# Side-chain swaps in an antibody Fv against a Corynebacterium SMI1-KNR4 protein

We began with an antibody Fv whose two chains, VH and VL, both rested on the target, an SMI1-KNR4 cell-wall protein from Corynebacterium, or possibly one domain of it.

Target: MINYEDFVGFDGSDFELGGLSPELLAEGFAFAPDWLPQDFKDFFLDYYSWTVNGTEILPPAPAVVWDNAQMHLFDNFREWYPDREDFYPIAKLNGASYLVFHRKSDGQVECGYYDFTDEAWYGGGPYESFEKWAYALLENKRD

Starting design: VH: EVQLQESGAELMKPGASVKISCKATGYTFTKYYMEWIKQRPGHSLEWIGEIDAGKGYAYYNEKVKGKVTFTADASSNTAYMQLSSLTSEDSAVYYCARSHGALDYWGQGTTLTVSS VL: DIELTQSPATLSVTPGDSVSLSCRASQSVIDALHWYQQKSHESPRLLIKYASQSASGIPSRFSGSGSGTDFTLSINSVETEDFGVYFCQQSLGSTVTFGGGTKLDIK

Predicted complex (target, then binder):
Amino acid sequence: MINYEDFVGFDGSDFELGGLSPELLAEGFAFAPDWLPQDFKDFFLDYYSWTVNGTEILPPAPAVVWDNAQMHLFDNFREWYPDREDFYPIAKLNGASYLVFHRKSDGQVECGYYDFTDEAWYGGGPYESFEKWAYALLENKRD
Amino acid sequence: EVQLQESGAELMKPGASVKISCKATGYTFTKYYMEWIKQRPGHSLEWIGEIDAGKGYAYYNEKVKGKVTFTADASSNTAYMQLSSLTSEDSAVYYCARSHGALDYWGQGTTLTVSS
Amino acid sequence: DIELTQSPATLSVTPGDSVSLSCRASQSVIDALHWYQQKSHESPRLLIKYASQSASGIPSRFSGSGSGTDFTLSINSVETEDFGVYFCQQSLGSTVTFGGGTKLDIK
Repeated sequence: MINYEDFVGFDGSDFELGGLSPELLAEGFAFAPDWLPQDFKDFFLDYYSWTVNGTEILPPAPAVVWDNAQMHLFDNFREWYPDREDFYPIAKLNGASYLVFHRKSDGQVECGYYDFTDEAWYGGGPYESFEKWAYALLENKRD
Repeated sequence: EVQLQESGAELMKPGASVKISCKATGYTFTKYYMEWIKQRPGHSLEWIGEIDAGKGYAYYNEKVKGKVTFTADASSNTAYMQLSSLTSEDSAVYYCARSHGALDYWGQGTTLTVSS
Repeated sequence: DIELTQSPATLSVTPGDSVSLSCRASQSVIDALHWYQQKSHESPRLLIKYASQSASGIPSRFSGSGSGTDFTLSINSVETEDFGVYFCQQSLGSTVTFGGGTKLDIK
């Protein structure tokens, strides 16, 4: 489980403490792929959002919620990459680069930075989970 | 061959608005982000922002929010940047560039001069 | 914003010399660091993407290395057409930033 206290002192990390009700969370995730990892869903029971390295990690939200950047991101991603249902965009970076979940053929889900123009991972990934990706950021900051 | 052709040099008065164009050829315009970059004399390159050429969603550097508006016209393969309320600080060369992981193709630059 | 600091600001060399240009990030950009060349009166040209990948058509004398916060552009045996300004750029965050540039001059 990701603990915000482990990221105290990491410049560029800001957790919005709190959490969504289980009902709102279930409504939002109904619009997202059903294979998204449980640790990602559980994250939003403790945090409304996480801003890290200039990007905001948000849960999916019901379609009736206005100005939901994650819904616009997901709809745009579906339009650009309609044949890539094996990916979920967690956050947009610059250009065609995203923080993503990727569902492998064996059903396991990996997480990391992916460039859709080059169709390649970067940033040390892929990682085996959302939590592993998150803590990998702490290992890189000492440089 | 990928080419980005920008509109010609502009001489403007303070307080006016200007619209710079960037016409793309040699690739599928709507599949790539277009980036906009400012270069003032004696200063480094400054990222202004980007636009999703297909959907028209724009993302701006916080420093220029409210100053700049991006649009894109898929029928003419042209991206636009409008600068408003011009001041002498807006005098610079403005580049469009295609995003492909990095900025792999650049326009020739549009020189904007704002003088009273 | 992620700040990129390039050094030296100016580097004076004779054609045939080998040089290294430094770019340091204020926080890790992992490998999302790119290098550009800008010759006098020209637009920038992409040289290296993702720290070490050569862009199409770039001479083999240009190479990049590094990860995290410390990056280097190397030019083996500088040629007269290489003089100009070199910029690094990061793309890890949603806000793109550039370094201040290193000017490569004739000695």

All structures and outcomes here were computed, with each swap's effect inferred from a predicted complex and never measured. Numbering runs sequentially along each chain. Antibody residues carry a VH or VL label, and the rest belong to the target.

At the center, VH Glu35 and VH Glu50 hydrogen-bonded to Asn94, and VH Glu50 formed a salt bridge with Lys92. On one side, VH CDR-H2 met the helical residues Asn76, Glu79 and Trp80. On the other, the VL loops covered Tyr113, Tyr122 and Gly123, while framework VL Lys49 paired with Asp118.

At each step we compared one swap with the best design so far, the parent.

## VH Lys31 to Tyr

VH Lys31 to Tyr, compared with the parent, was predicted to reduce affinity sharply. This CDR-H1 lysine had only grazed Trp80, and with tyrosine the complex could not be modelled with confidence. So slight a contact did not explain the loss. We kept the lysine.

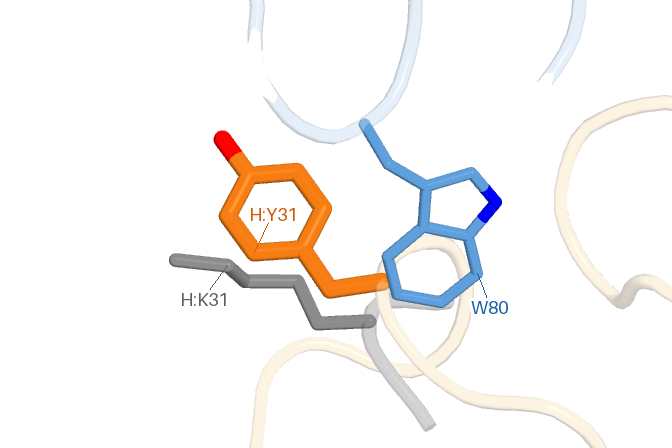
VH Lys31 to Tyr beside Trp80, with the old side chain in gray, the new one in orange and target residues in blue. Each close-up shows one of several predicted models, with close polar atoms joined by dashes; the text follows the consensus of the predictions, so the two can differ.

## VH Tyr57 to Phe

Under VH Tyr57 to Phe, predicted affinity went up. Either ring lay against Asn76 from CDR-H2, suggesting that the hydroxyl was dispensable. Elsewhere, VH Tyr33 reached Ala96 and VL Asp31 slipped off Tyr122. Shedding a polar group with no partner may have helped, and this variant became the parent.

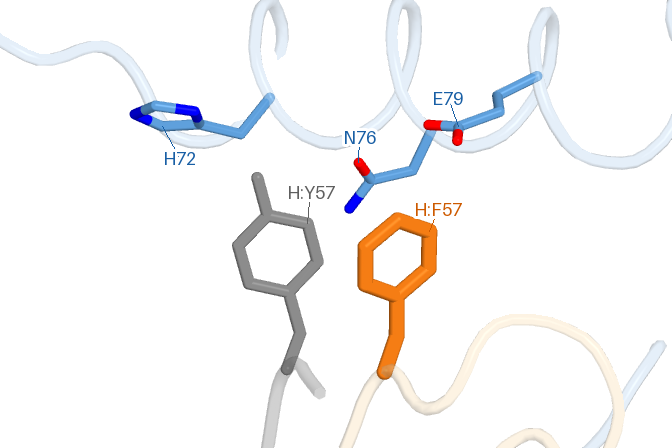
VH Tyr57 to Phe, with His72, Asn76 and Glu79.

## VL Ala32 to Phe

The VL Ala32 to Phe variant showed improved binding in the prediction. Alanine, in CDR-L1, had touched only Tyr122, whereas phenylalanine spanned Leu93, Tyr113 and Tyr122. VL Leu92 also reached Leu93, and VL Gln27 met Asp11. The ring probably filled a hydrophobic space that a methyl group had left open. We carried it forward.

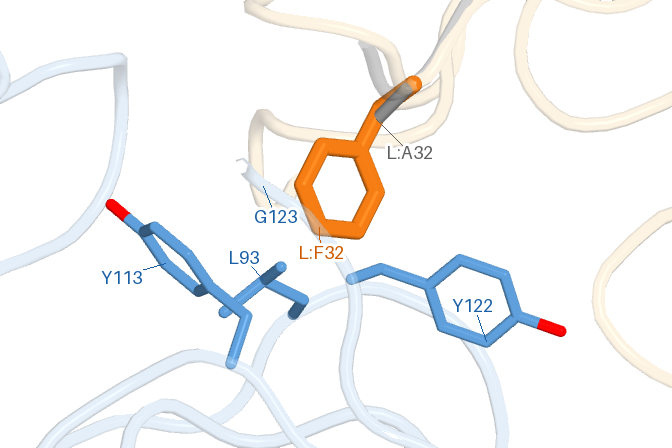
VL Ala32 to Phe, with Leu93, Tyr113, Tyr122 and Gly123.

## VL Ser91 to Leu

VL Ser91 to Leu was predicted to weaken binding relative to the parent. The CDR-L3 serine had brushed Leu93 and Asn94. Leucine pressed against Asn94 and VH Asp52 gained a hydrogen bond to Asn76, but VL Leu92 lost Leu93. A bulky, greasy group may have been a poor neighbor for the polar Asn94, so serine stayed.

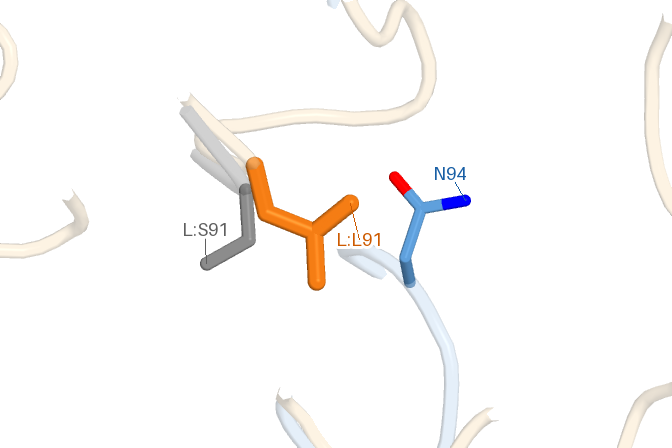
VL Ser91 to Leu, next to Asn94.

## VL Phe32 to Gln

With VL Phe32 to Gln, computed affinity fell steeply. The ring had nestled among Leu93, Tyr113 and Tyr122, and with glutamine no reliable binding arrangement emerged. A flexible, polar amide presumably suited that hydrophobic patch badly. The parent kept its phenylalanine.

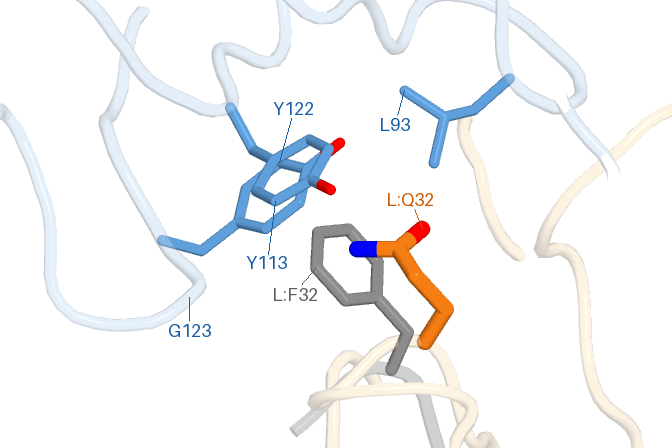
VL Phe32 to Gln, with Leu93, Tyr113, Tyr122 and Gly123.

## VH Ser99 to Asp

The VH Ser99 to Asp variant showed stronger modelled binding. Serine, in CDR-H3, had made glancing contact with Asn94 and Gly95. Aspartate sat close to Asp115, where like charges would ordinarily repel, so the contacts at this step did not account for the gain. This variant became the parent.

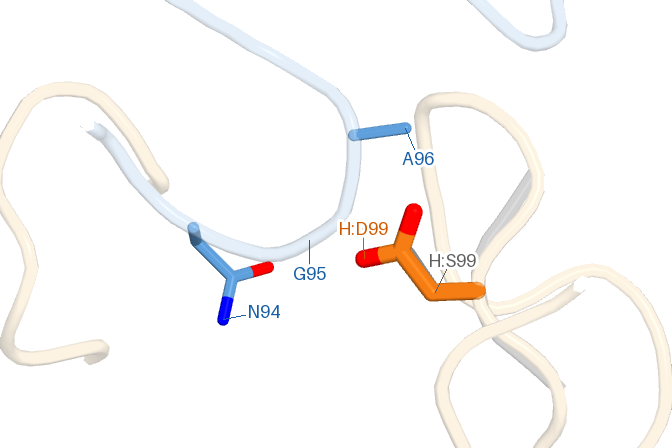
VH Ser99 to Asp, with Asn94, Gly95 and Ala96.

## VH Tyr33 to Trp

VH Tyr33 to Trp was predicted to preserve roughly the parent's affinity. The CDR-H1 tyrosine had covered Lys92, Gly95 and Ala96, and tryptophan did the same while extending to Trp80. Apparently either ring could serve, and the extra reach added little. We stayed with tyrosine.

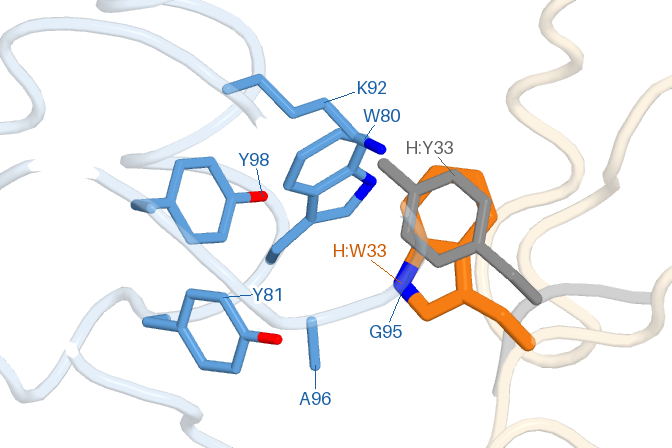
VH Tyr33 to Trp, with Trp80, Lys92, Gly95, Ala96 and Tyr98.

## VL Phe32 to Ile

Under VL Phe32 to Ile, predicted affinity dropped heavily. Isoleucine held Tyr113 but gave up Leu93 and Tyr122, and a new contact between VL Ser28 and Asn140 did not compensate. Together with the alanine and glutamine results, this suggested that the patch favored a broad, flat ring, and that hydrophobicity alone was insufficient. Phenylalanine remained.

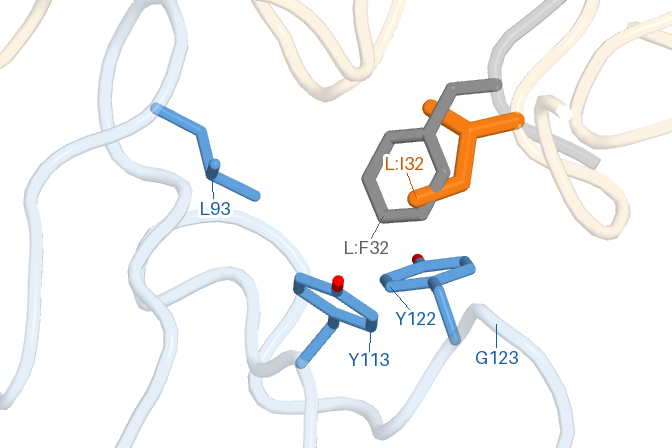
VL Phe32 to Ile, with Leu93, Tyr113, Tyr122 and Gly123.

## VL Asp31 to Phe

The VL Asp31 to Phe variant showed much weaker predicted binding. In the parent, this CDR-L1 aspartate lay against Tyr122 and hydrogen-bonded to the Gly123 backbone. Phenylalanine merely rested on Gly123.

Farther away, VH Lys55 met Trp80 and VL Gln27 met Gly12, but the VL Lys49 salt bridge to Asp118 and the VH Asp52 hydrogen bond to Trp80 both vanished. The ring may have shifted the whole Fv, and we left it behind.

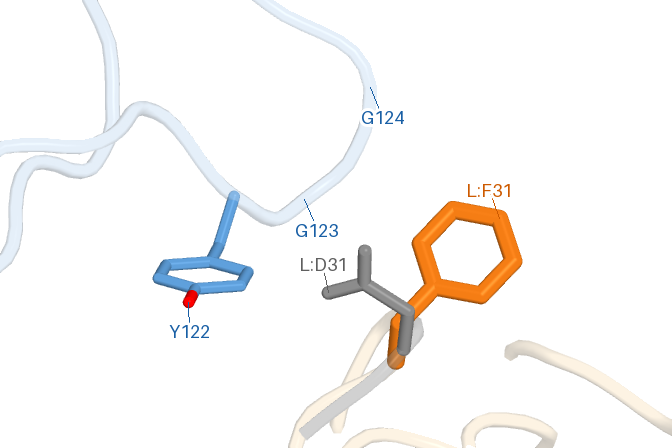
VL Asp31 to Phe, with Tyr122, Gly123 and Gly124.

## VH Asp99 to Glu

VH Asp99 to Glu was expected to leave affinity near the parent's. The longer acid touched Gly95 and hydrogen-bonded to the Ala96 backbone, while VH Lys55 reached Trp80. Like aspartate, it remained near Asp115. The position seemed to accept either acid, and we retained aspartate.

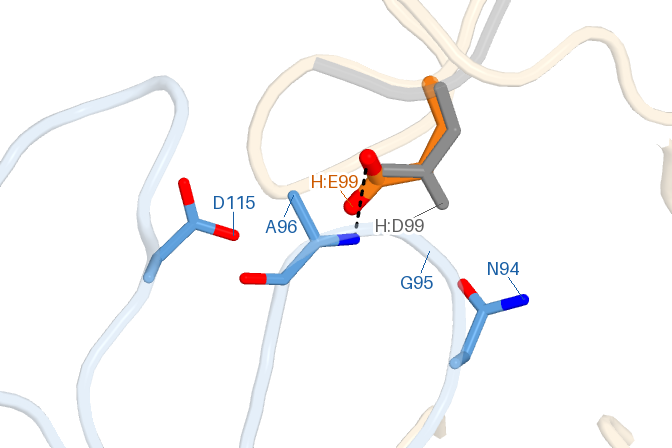
VH Asp99 to Glu, with Asn94, Gly95, Ala96 and Asp115.

## VL Asp31 to Gln

With VL Asp31 to Gln, modelled affinity went down. Glutamine kept the Tyr122 contact and the Gly123 backbone hydrogen bond, and it also leaned on Gly123. VH Tyr59 even gained a hydrogen bond to Asn76, so the contacts left the decline unexplained. Since phenylalanine had also fared poorly, aspartate's shortness or charge may have mattered. It stayed.

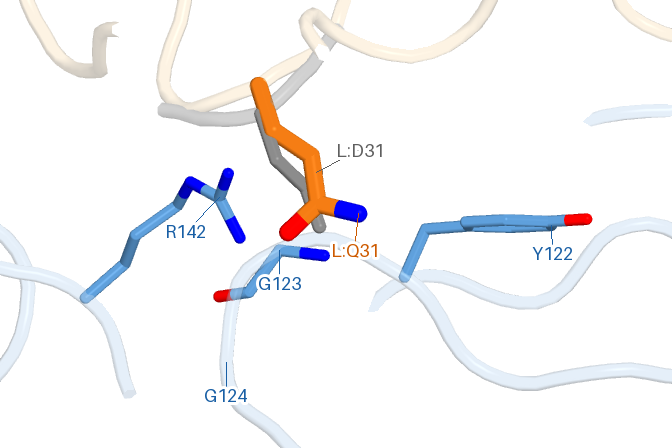
VL Asp31 to Gln, with Tyr122, Gly123 and Arg142.

## VH Asp52 to Gln

The VH Asp52 to Gln variant showed improved computed binding. In CDR-H2, aspartate had both touched Trp80 and hydrogen-bonded to it. Glutamine kept only the packing, and VH Lys55 joined it against Trp80. A neutral amide may have been easier to bury against the indole than a charge, even at the cost of that bond. This became the parent.

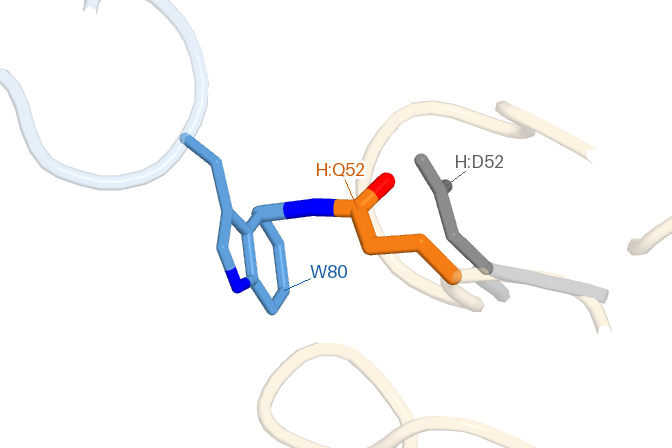
VH Asp52 to Gln, beside Trp80.

## VH Tyr33 to Trp, with VH Gln52 present

VH Tyr33 to Trp, compared with this newer parent, was again predicted to leave affinity about the same. Tyrosine now hydrogen-bonded to Tyr98 besides covering Lys92, Gly95 and Ala96. Tryptophan kept that coverage, added Trp80 and bonded to the Gly95 backbone instead. VH Phe57 gained Trp80, while VL Ser91 lost Asn94. The trades seemed to cancel, and tyrosine stayed.

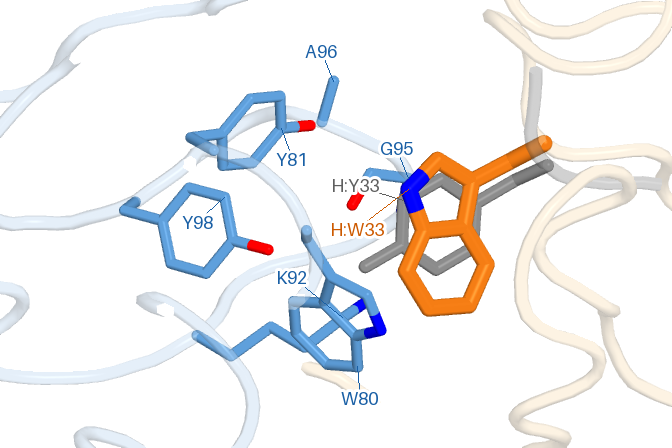
VH Tyr33 to Trp, with Trp80, Lys92, Gly95, Ala96 and Tyr98.

## VL Ile30 to Leu

Under VL Ile30 to Leu, predicted affinity held about steady. Both side chains reached from CDR-L1 to Tyr113 and Gly123, and leucine also touched Leu137 and Asn140. Those added contacts were perhaps too peripheral to matter, and we kept isoleucine.

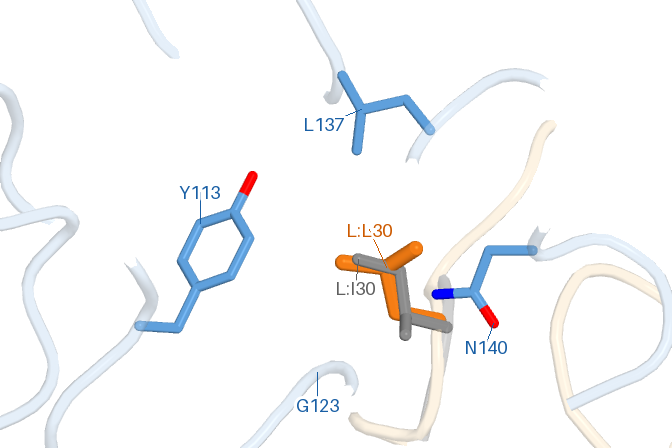
VL Ile30 to Leu, with Tyr113, Gly123, Leu137 and Asn140.

## The final design and what the target favored

The best design carried VH Asp52 to Gln, VH Tyr57 to Phe, VH Ser99 to Asp and VL Ala32 to Phe. It was predicted to bind far better than the starting design, with a confidently modelled interface.

Final design: VH: EVQLQESGAELMKPGASVKISCKATGYTFTKYYMEWIKQRPGHSLEWIGEIQAGKGFAYYNEKVKGKVTFTADASSNTAYMQLSSLTSEDSAVYYCARDHGALDYWGQGTTLTVSS VL: DIELTQSPATLSVTPGDSVSLSCRASQSVIDFLHWYQQKSHESPRLLIKYASQSASGIPSRFSGSGSGTDFTLSINSVETEDFGVYFCQQSLGSTVTFGGGTKLDIK

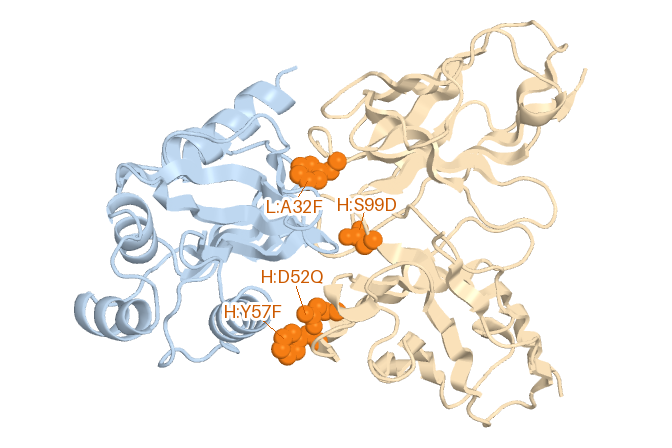
The whole final complex, with the target in pale blue, the Fv in pale orange and side chains that differ from the start as orange spheres.

The predictions favored an aromatic ring at VL position 32, spread across Leu93, Tyr113 and Tyr122. Against the helix, they preferred phenylalanine at VH 57 and neutral glutamine at VH 52. An acid suited VH 99 despite the nearby Asp115, and in the final model it hydrogen-bonded to the Ala96 backbone. VH 33 accepted tyrosine or tryptophan, and VL 30 accepted isoleucine or leucine.

The polar links from VH Glu35, VH Glu50 and VL Lys49 to Asn94, Lys92 and Asp118 were still present in the final model, although no swap tested those positions.

The predictions argued against glutamine or isoleucine at VL 32, leucine for VL Ser91, tyrosine for VH Lys31, and either larger, neutral replacement for VL Asp31. Overall, they favored a ring on the hydrophobic patch, with short polar side chains kept at VL 31 and VL 91, beside Gly123 and Asn94.